Student: The target is a DNA2/NAM7 helicase-like C-terminal domain-containing protein from Desulfobacterales.

Target sequence: MCERSDEAEGRSALESGLIDKILDPEKPVVLVLTDHQGCHQESEIEAEIMAQLAFRLMIDFELSANRLALISPHRAQNNAITKRLSELLEDKEAHLPLIDTVERVQGAERDVILFAFTTSDPDHTASEFLNNPNRFNVAITRARHKLIVIGSKAFFSTIPDTEKALQANRCFKEFLRYCREIDSVFLWKDRIL

Starting binder sequence: MSEEERRELDEKIEFLRDIFRDQEGSEEFLLNEFDRALSILGVNAEDFSEEERKEIYRKLKRR

Backbone model:
Amino acid sequence: MCERSDEAEGRSALESGLIDKILDPEKPVVLVLTDHQGCHQESEIEAEIMAQLAFRLMIDFELSANRLALISPHRAQNNAITKRLSELLEDKEAHLPLIDTVERVQGAERDVILFAFTTSDPDHTASEFLNNPNRFNVAITRARHKLIVIGSKAFFSTIPDTEKALQANRCFKEFLRYCREIDSVFLWKDRIL
Amino acid sequence: MSEEERRELDEKIEFLRDIFRDQEGSEEFLLNEFDRALSILGVNAEDFSEEERKEIYRKLKRR
């Protein structure tokens, strides 16, 4: 389990208003930053974020499951997302959206894509594995109407330790900058109970 | 330093601007990371004093 914030004030009311801002139809690209640290292949807070956003899209916006995809680079994270979304949905919806790695969505477009980086551990955030823009580029080109990216501040602040990773990392820094320029960056301050 | 070497250095510094301009942290920490990134890109640290590297970094942040 990843490190979590010790502060969880105003979560219910502010969290609902924050989700409304993230899901604003006028914002086609959104970056949600988390402050978790030390996560390798699973982040409970990112799984909660992904599931809550998907739940709201499916129930409040009536987005069909086959028009939504939730992407994370790790099977363990995708299992956690599936479990949490299933718990939220209960019997309200018979079909789950695609919840898988980017390789499984290649060649298919979706109206909305949620993409999570998951990892906040320094050893992994600087690696060439995570600093691979091809996975990110595949995901962002699959969204017809809206892309929501979820990642830790640790991931976006990492300076990679090889020339190849450093050169590849630029696209993530440019993405962060772009989202800031269009006022589309939101900080999710949440606590795992 | 030749004209080509200066141009290549400027290109590397501009590339690092894309990496560093939004980074947060103490100046000391970020300068150490900047020095590390320069080394990764093949910039010979012996070609620059510590003061020269600090000035390059500060110009990068101001832009």

Tutor: All the structures and binding effects we discuss are inferred by computation, not observed in experiments.

Student: What does L41E do to the binder?

Tutor: It is predicted to be severely damaging. Binder L41, in helix 2, rests against target E163 and L166, and with glutamate there the binder has no reliable placement. A negative charge probably sits badly between an acidic side chain and a hydrophobic one. The parent sequence, meaning the best so far, stays unchanged.

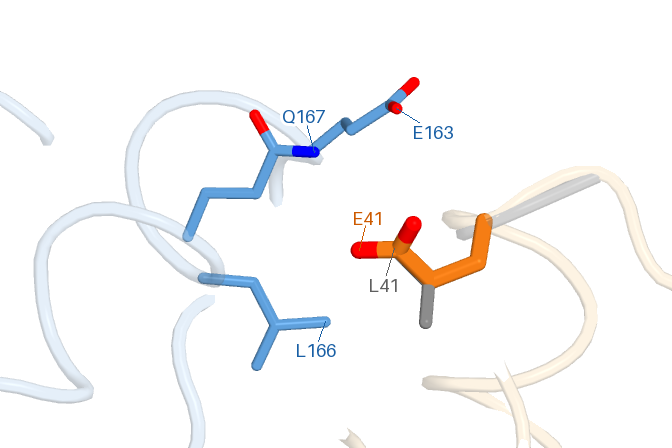
L41E beside target E163, L166 and Q167, with the old side chain gray, the new one orange and target residues blue. Dashes in these pictures mark polar contacts in a single prediction; the description keeps to bonds found in a majority of the models.

Student: How about F15Y+R17M+D22W+Q23Y?

Tutor: This is expected to be a much weaker binder, and we leave it. In helix 1, F15 lies against target L166, Q167 and R170, while R17 grazes R177. In the following loop, D22 forms a salt bridge with target R177, and Q23 hydrogen-bonds to the backbone of F156. The design's position becomes uncertain. Bulky aromatics may disrupt those polar links, but no mutation can be singled out.

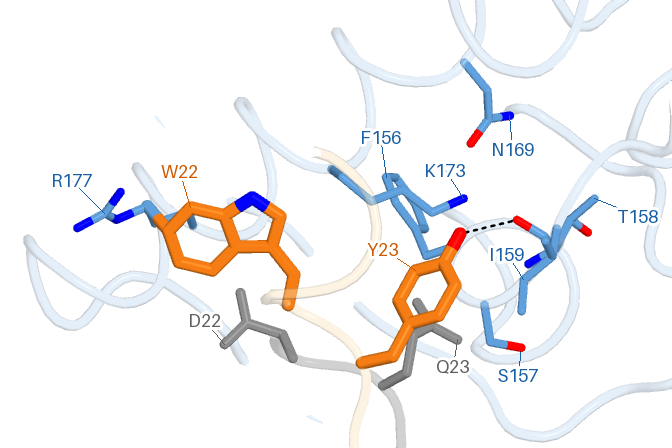
Q23Y and D22W with target F156, S157, I159, K173 and R177.

Student: And I40H?

Tutor: It is predicted to be tolerated, without a gain, so I40 stays. This helix 2 isoleucine leans on target D161, T162 and E163. Histidine loses the E163 contact but hydrogen-bonds to the D161 backbone. The exchange seems roughly even, suggesting that this polar patch accepts either kind of side chain.

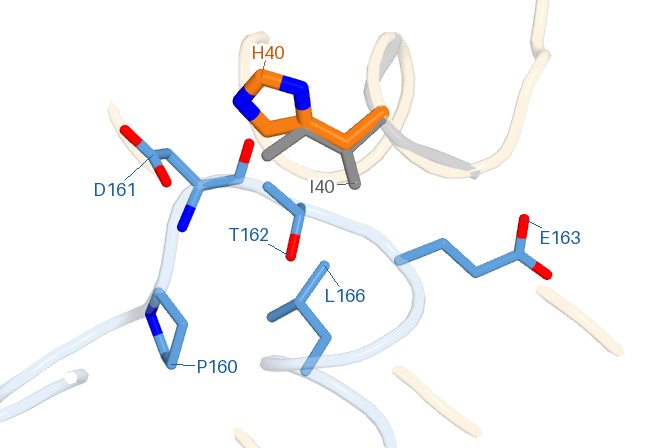
I40H next to target D161, T162 and E163.

Student: What happens with I19L+F20N+A37L+L41I?

Tutor: The modelled interaction gets far weaker, and the design is dropped. In helix 1, I19 nestles against target L166, R170 and K173, and F20 covers I159. In helix 2, A37 and L41 also reach L166. No dependable arrangement survives the mutations. Removing an aromatic ring while reshaping its hydrophobic neighbours could spoil the fit, though their separate effects are unknown.

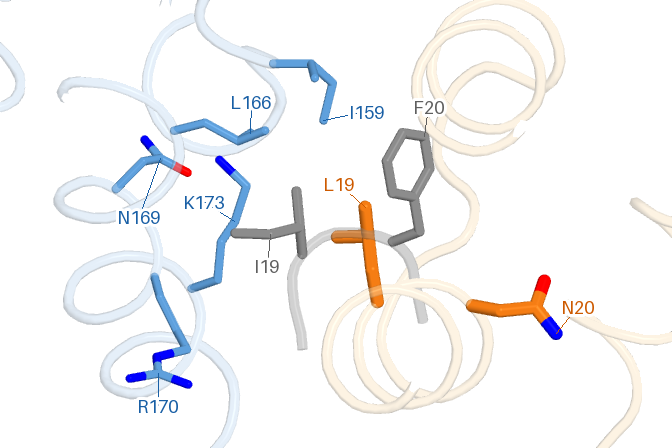
I19L and F20N with target I159, L166, R170 and K173.

Student: What about R17K+R21L+D22K+E33K?

Tutor: These are predicted to diminish binding sharply, so none is kept. Binder R21, in helix 1, touches target R177 despite their like charges, and E33, in helix 2, brushes I159. The design cannot be placed with confidence. D22K puts a positive charge where an acid paired with R177, which is a plausible cause, though it is not isolated here.

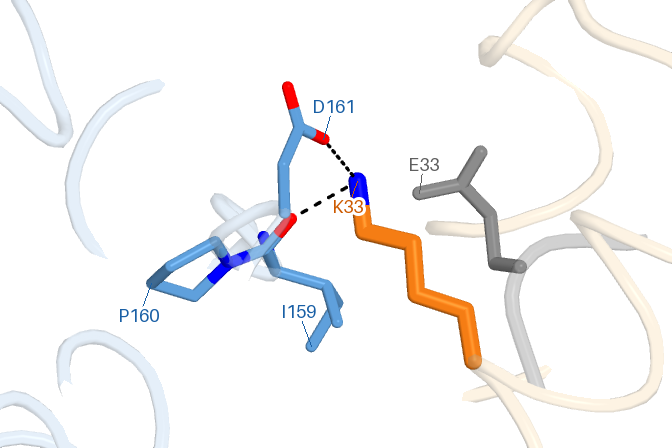
E33K near target I159, P160 and D161.

Student: How does A37S fare?

Tutor: It is predicted to be advantageous and joins the parent sequence. Alanine only skims target L166, and serine skims both L166 and I159. Nearby, binder E33 settles against I159 and I40 reaches L166. Serine shows no hydrogen bond to the target, so the benefit may come from a small adjustment in how helix 2 sits.

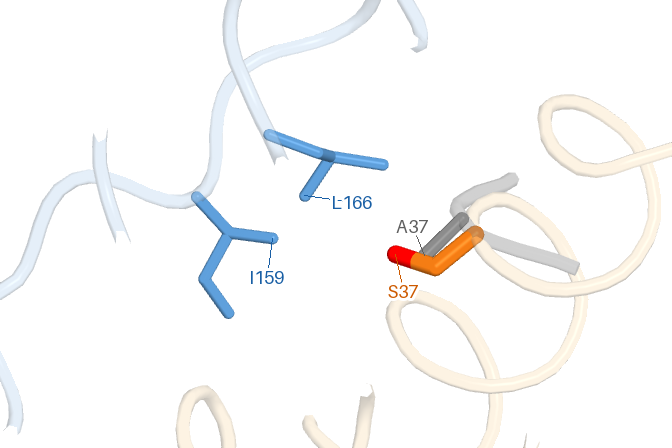
A37S with target I159 and L166.

Student: What follows from D22Q+E24I+S37M+I40Y?

Tutor: The result is expected to be a far weaker binder, so the A37S parent stands. There, loop residues D22 and E24 form salt bridges with target R177 and R180, respectively. The mutations remove both acids and enlarge positions 37 and 40 near target L166, leaving no trustworthy binding geometry. Lost charge pairing, crowding or both could be responsible.

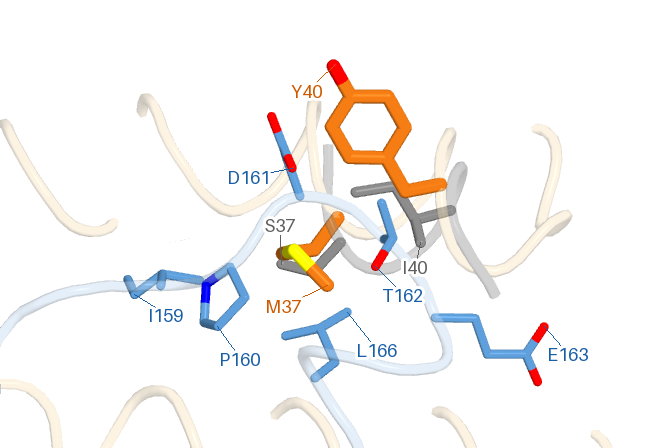
I40Y and S37M alongside target I159, D161, T162, E163 and L166.

Student: What is the effect of R21Y?

Tutor: The modelled interaction gets stronger, and this becomes the parent sequence. Arginine sat close to the similarly charged target R177, whereas tyrosine spreads across L176, R177 and R180. A neutral ring probably relieves repulsion while covering the hydrocarbon parts of those side chains. The gain comes even though binder D22 loses its salt bridge to R177.

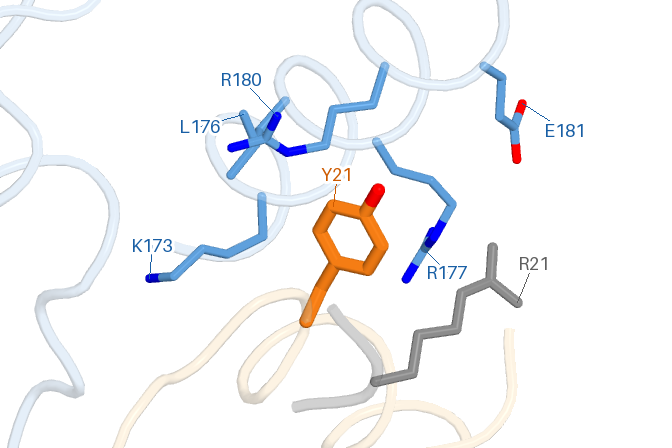
R21Y with target L176, R177 and R180.

Student: And D18G+Y21R+F34M+L60M?

Tutor: Together they are predicted to boost binding, giving a new parent sequence. D18, in helix 1, formed salt bridges with target R170 and R177 but lay near the acidic E174. Glycine makes only glancing contacts. Arginine returns at 21, giving up tyrosine's broader coverage, while positions 34 in helix 2 and 60 in helix 3 make no lasting target contact before or after.

Elsewhere, D22 regains its salt bridge, F15 gains a backbone hydrogen bond to target R170, and Q23 hydrogen-bonds to K173. Removing the D18 side chain may ease repulsion and let helix 1 settle, but the credit belongs to the combination.

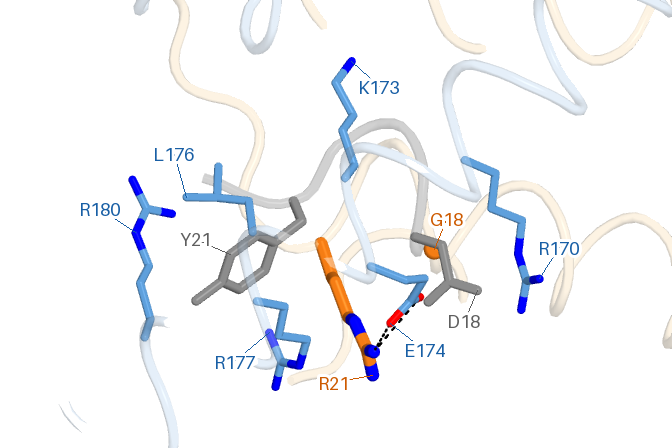
D18G and Y21R with target R170, K173, E174, R177 and R180.

Student: What does I19T do?

Tutor: It is predicted to be highly damaging, so I19 remains. Isoleucine presses against target L166 and R170. Threonine loses both and touches I159 instead, and binder Q23 loses its hydrogen bond to K173. A smaller, more polar side chain seems poorly suited to covering L166 and the hydrocarbon stem of R170.

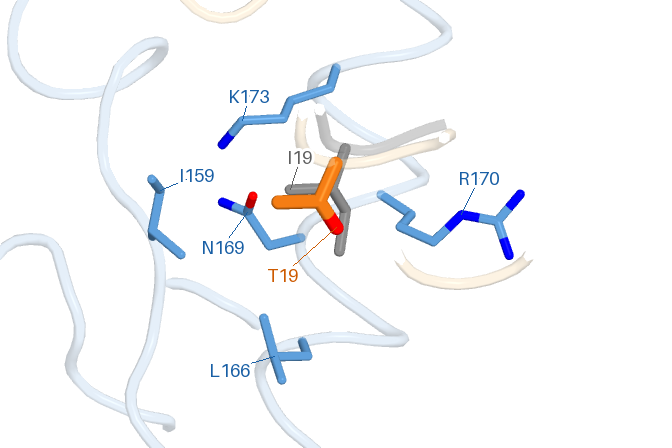
I19T among target I159, L166, R170 and K173.

Student: How about R63N?

Tutor: Predicted binding is essentially unchanged, and the parent sequence stays. The binder's C-terminal arginine has no persistent contact with the target, and asparagine only brushes target R177. This position appears to contribute little.

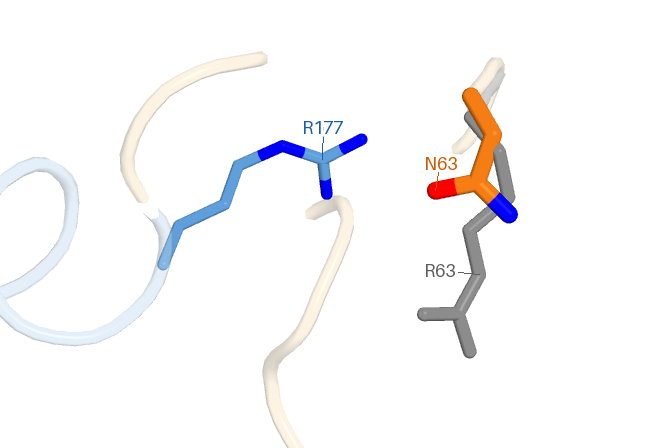
R63N and target R177.

Student: What about E33K by itself?

Tutor: The modelled interaction gets much weaker, so we keep E33. Lysine still lies against target I159, as glutamate does, but the neighbours shift. Binder F15 loses its backbone hydrogen bond to R170. Q23 loses its contact with I159 and moves its hydrogen bond from the backbone of target S157 to that of F156. The charge reversal may unsettle the interface indirectly.

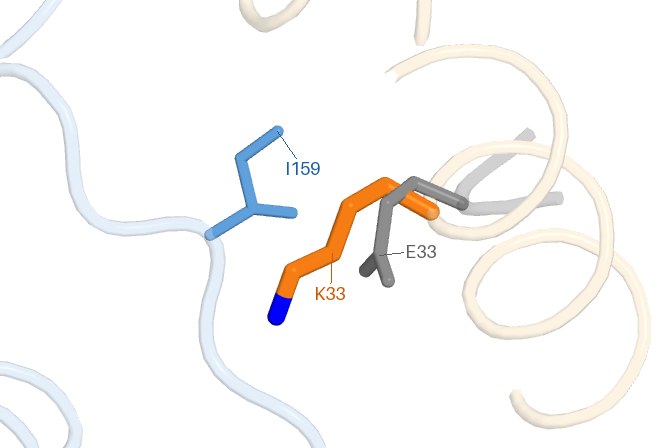
E33K beside target I159.

Student: How does I19V compare with the parent?

Tutor: It is predicted to be tolerated, with no real advantage, and is not adopted. Valine preserves the contacts with target L166 and R170 and adds a backbone hydrogen bond to K173. Since valine and threonine are similar in size and shape, the trouble with I19T probably lies in its polar hydroxyl group.

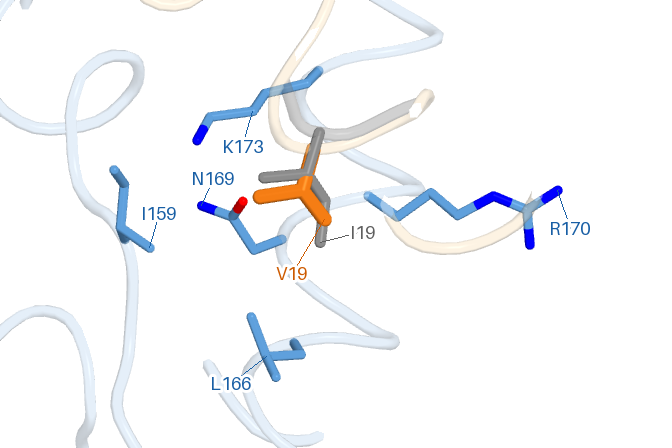
I19V with target L166, R170 and K173.

Student: And E33Q?

Tutor: This is predicted to diminish binding greatly, and E33 stays again. Glutamine keeps the contact with target I159, yet binder F15 and Q23 lose the same interactions as with lysine. Glutamine is nearly glutamate's shape, so both results point to a need for the negative charge. E33 shows no salt bridge to the target, however, and the contacts don't reveal why the charge matters.

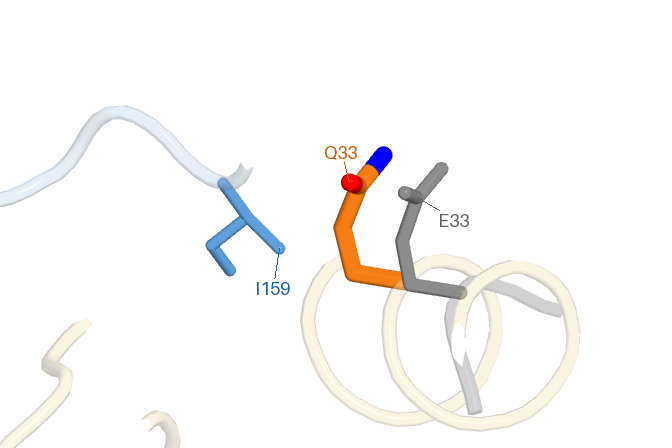
E33Q beside target I159.

Student: What comes of R21H+D22E+L41N+R63Q?

Tutor: We can expect a much weaker binder, and the parent sequence is retained. The design has no well-defined position on the target. The mutations alter both binder residues engaging target R177, and replace the leucine against E163 with a polar asparagine. That echoes L41E, but the blame cannot be assigned to L41N alone.

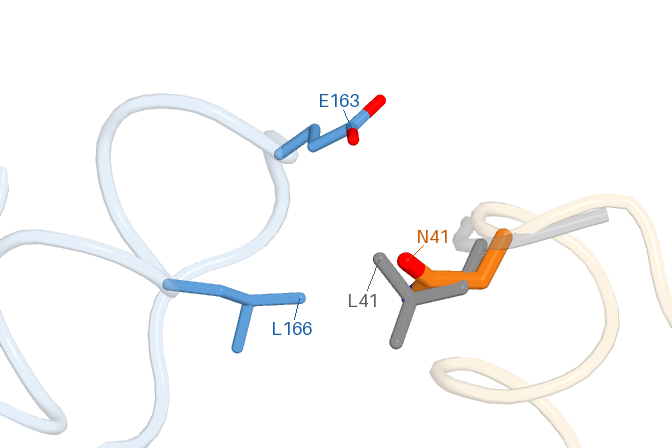
L41N near target E163 and L166.

Student: What about E14D?

Tutor: It is predicted to be neutral, so E14 stays. At this helix 1 position, glutamate and aspartate both just reach target R170. Shortening a peripheral side chain while preserving its charge seems to matter little.

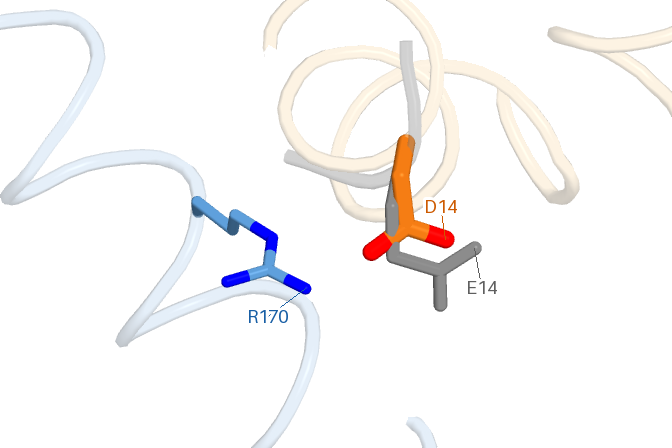
E14D with target R170.

Student: Which design is best overall?

Tutor: The one carrying D18G+F34M+A37S+L60M relative to the start, with arginine back at 21. It is expected to be a far stronger binder than the starting design, and its interface is predicted with confidence.

Final binder sequence: MSEEERRELDEKIEFLRGIFRDQEGSEEFLLNEMDRSLSILGVNAEDFSEEERKEIYRKMKRR

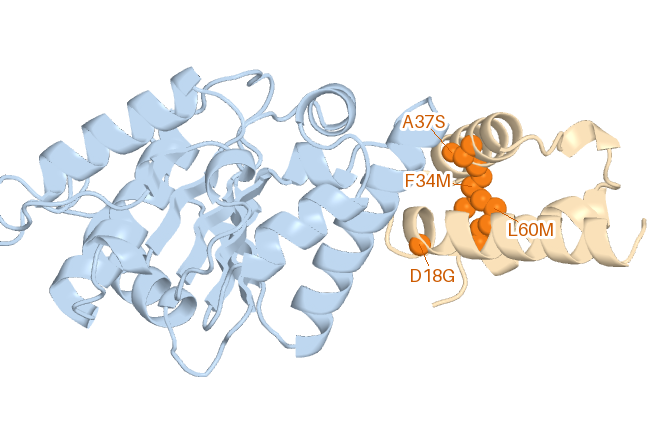
The whole final complex, with the target pale blue, the binder pale orange and side chains that differ from the start as orange spheres.

Student: So what does this target want from a binder?

Tutor: The predictions favor hydrophobic coverage of target I159, L166 and the stem of R170, supplied by binder F15, I19, F20 and F29, with I40 and L41 extending the surface toward E163. Position 19 suits isoleucine or valine, position 41 does best with leucine among the residues tried, and position 40 also accepts histidine.

Around that core, they favor a small serine at 37 and glutamate at 33. The best design also has D22 paired with target R177, and Q23 hydrogen-bonding to K173 and the S157 backbone, though neither binder residue is tested alone. Tyrosine at 21 helps in one background, and glycine at 18 is supported only as part of a combination. Positions 14 and 63 tolerate the changes tried.

The predictions argue against polar threonine at 19, an acid at 41 and loss of the negative charge at 33. More tentatively, they discourage stripping acids from the loop facing target R177 and R180, or crowding large side chains against L166.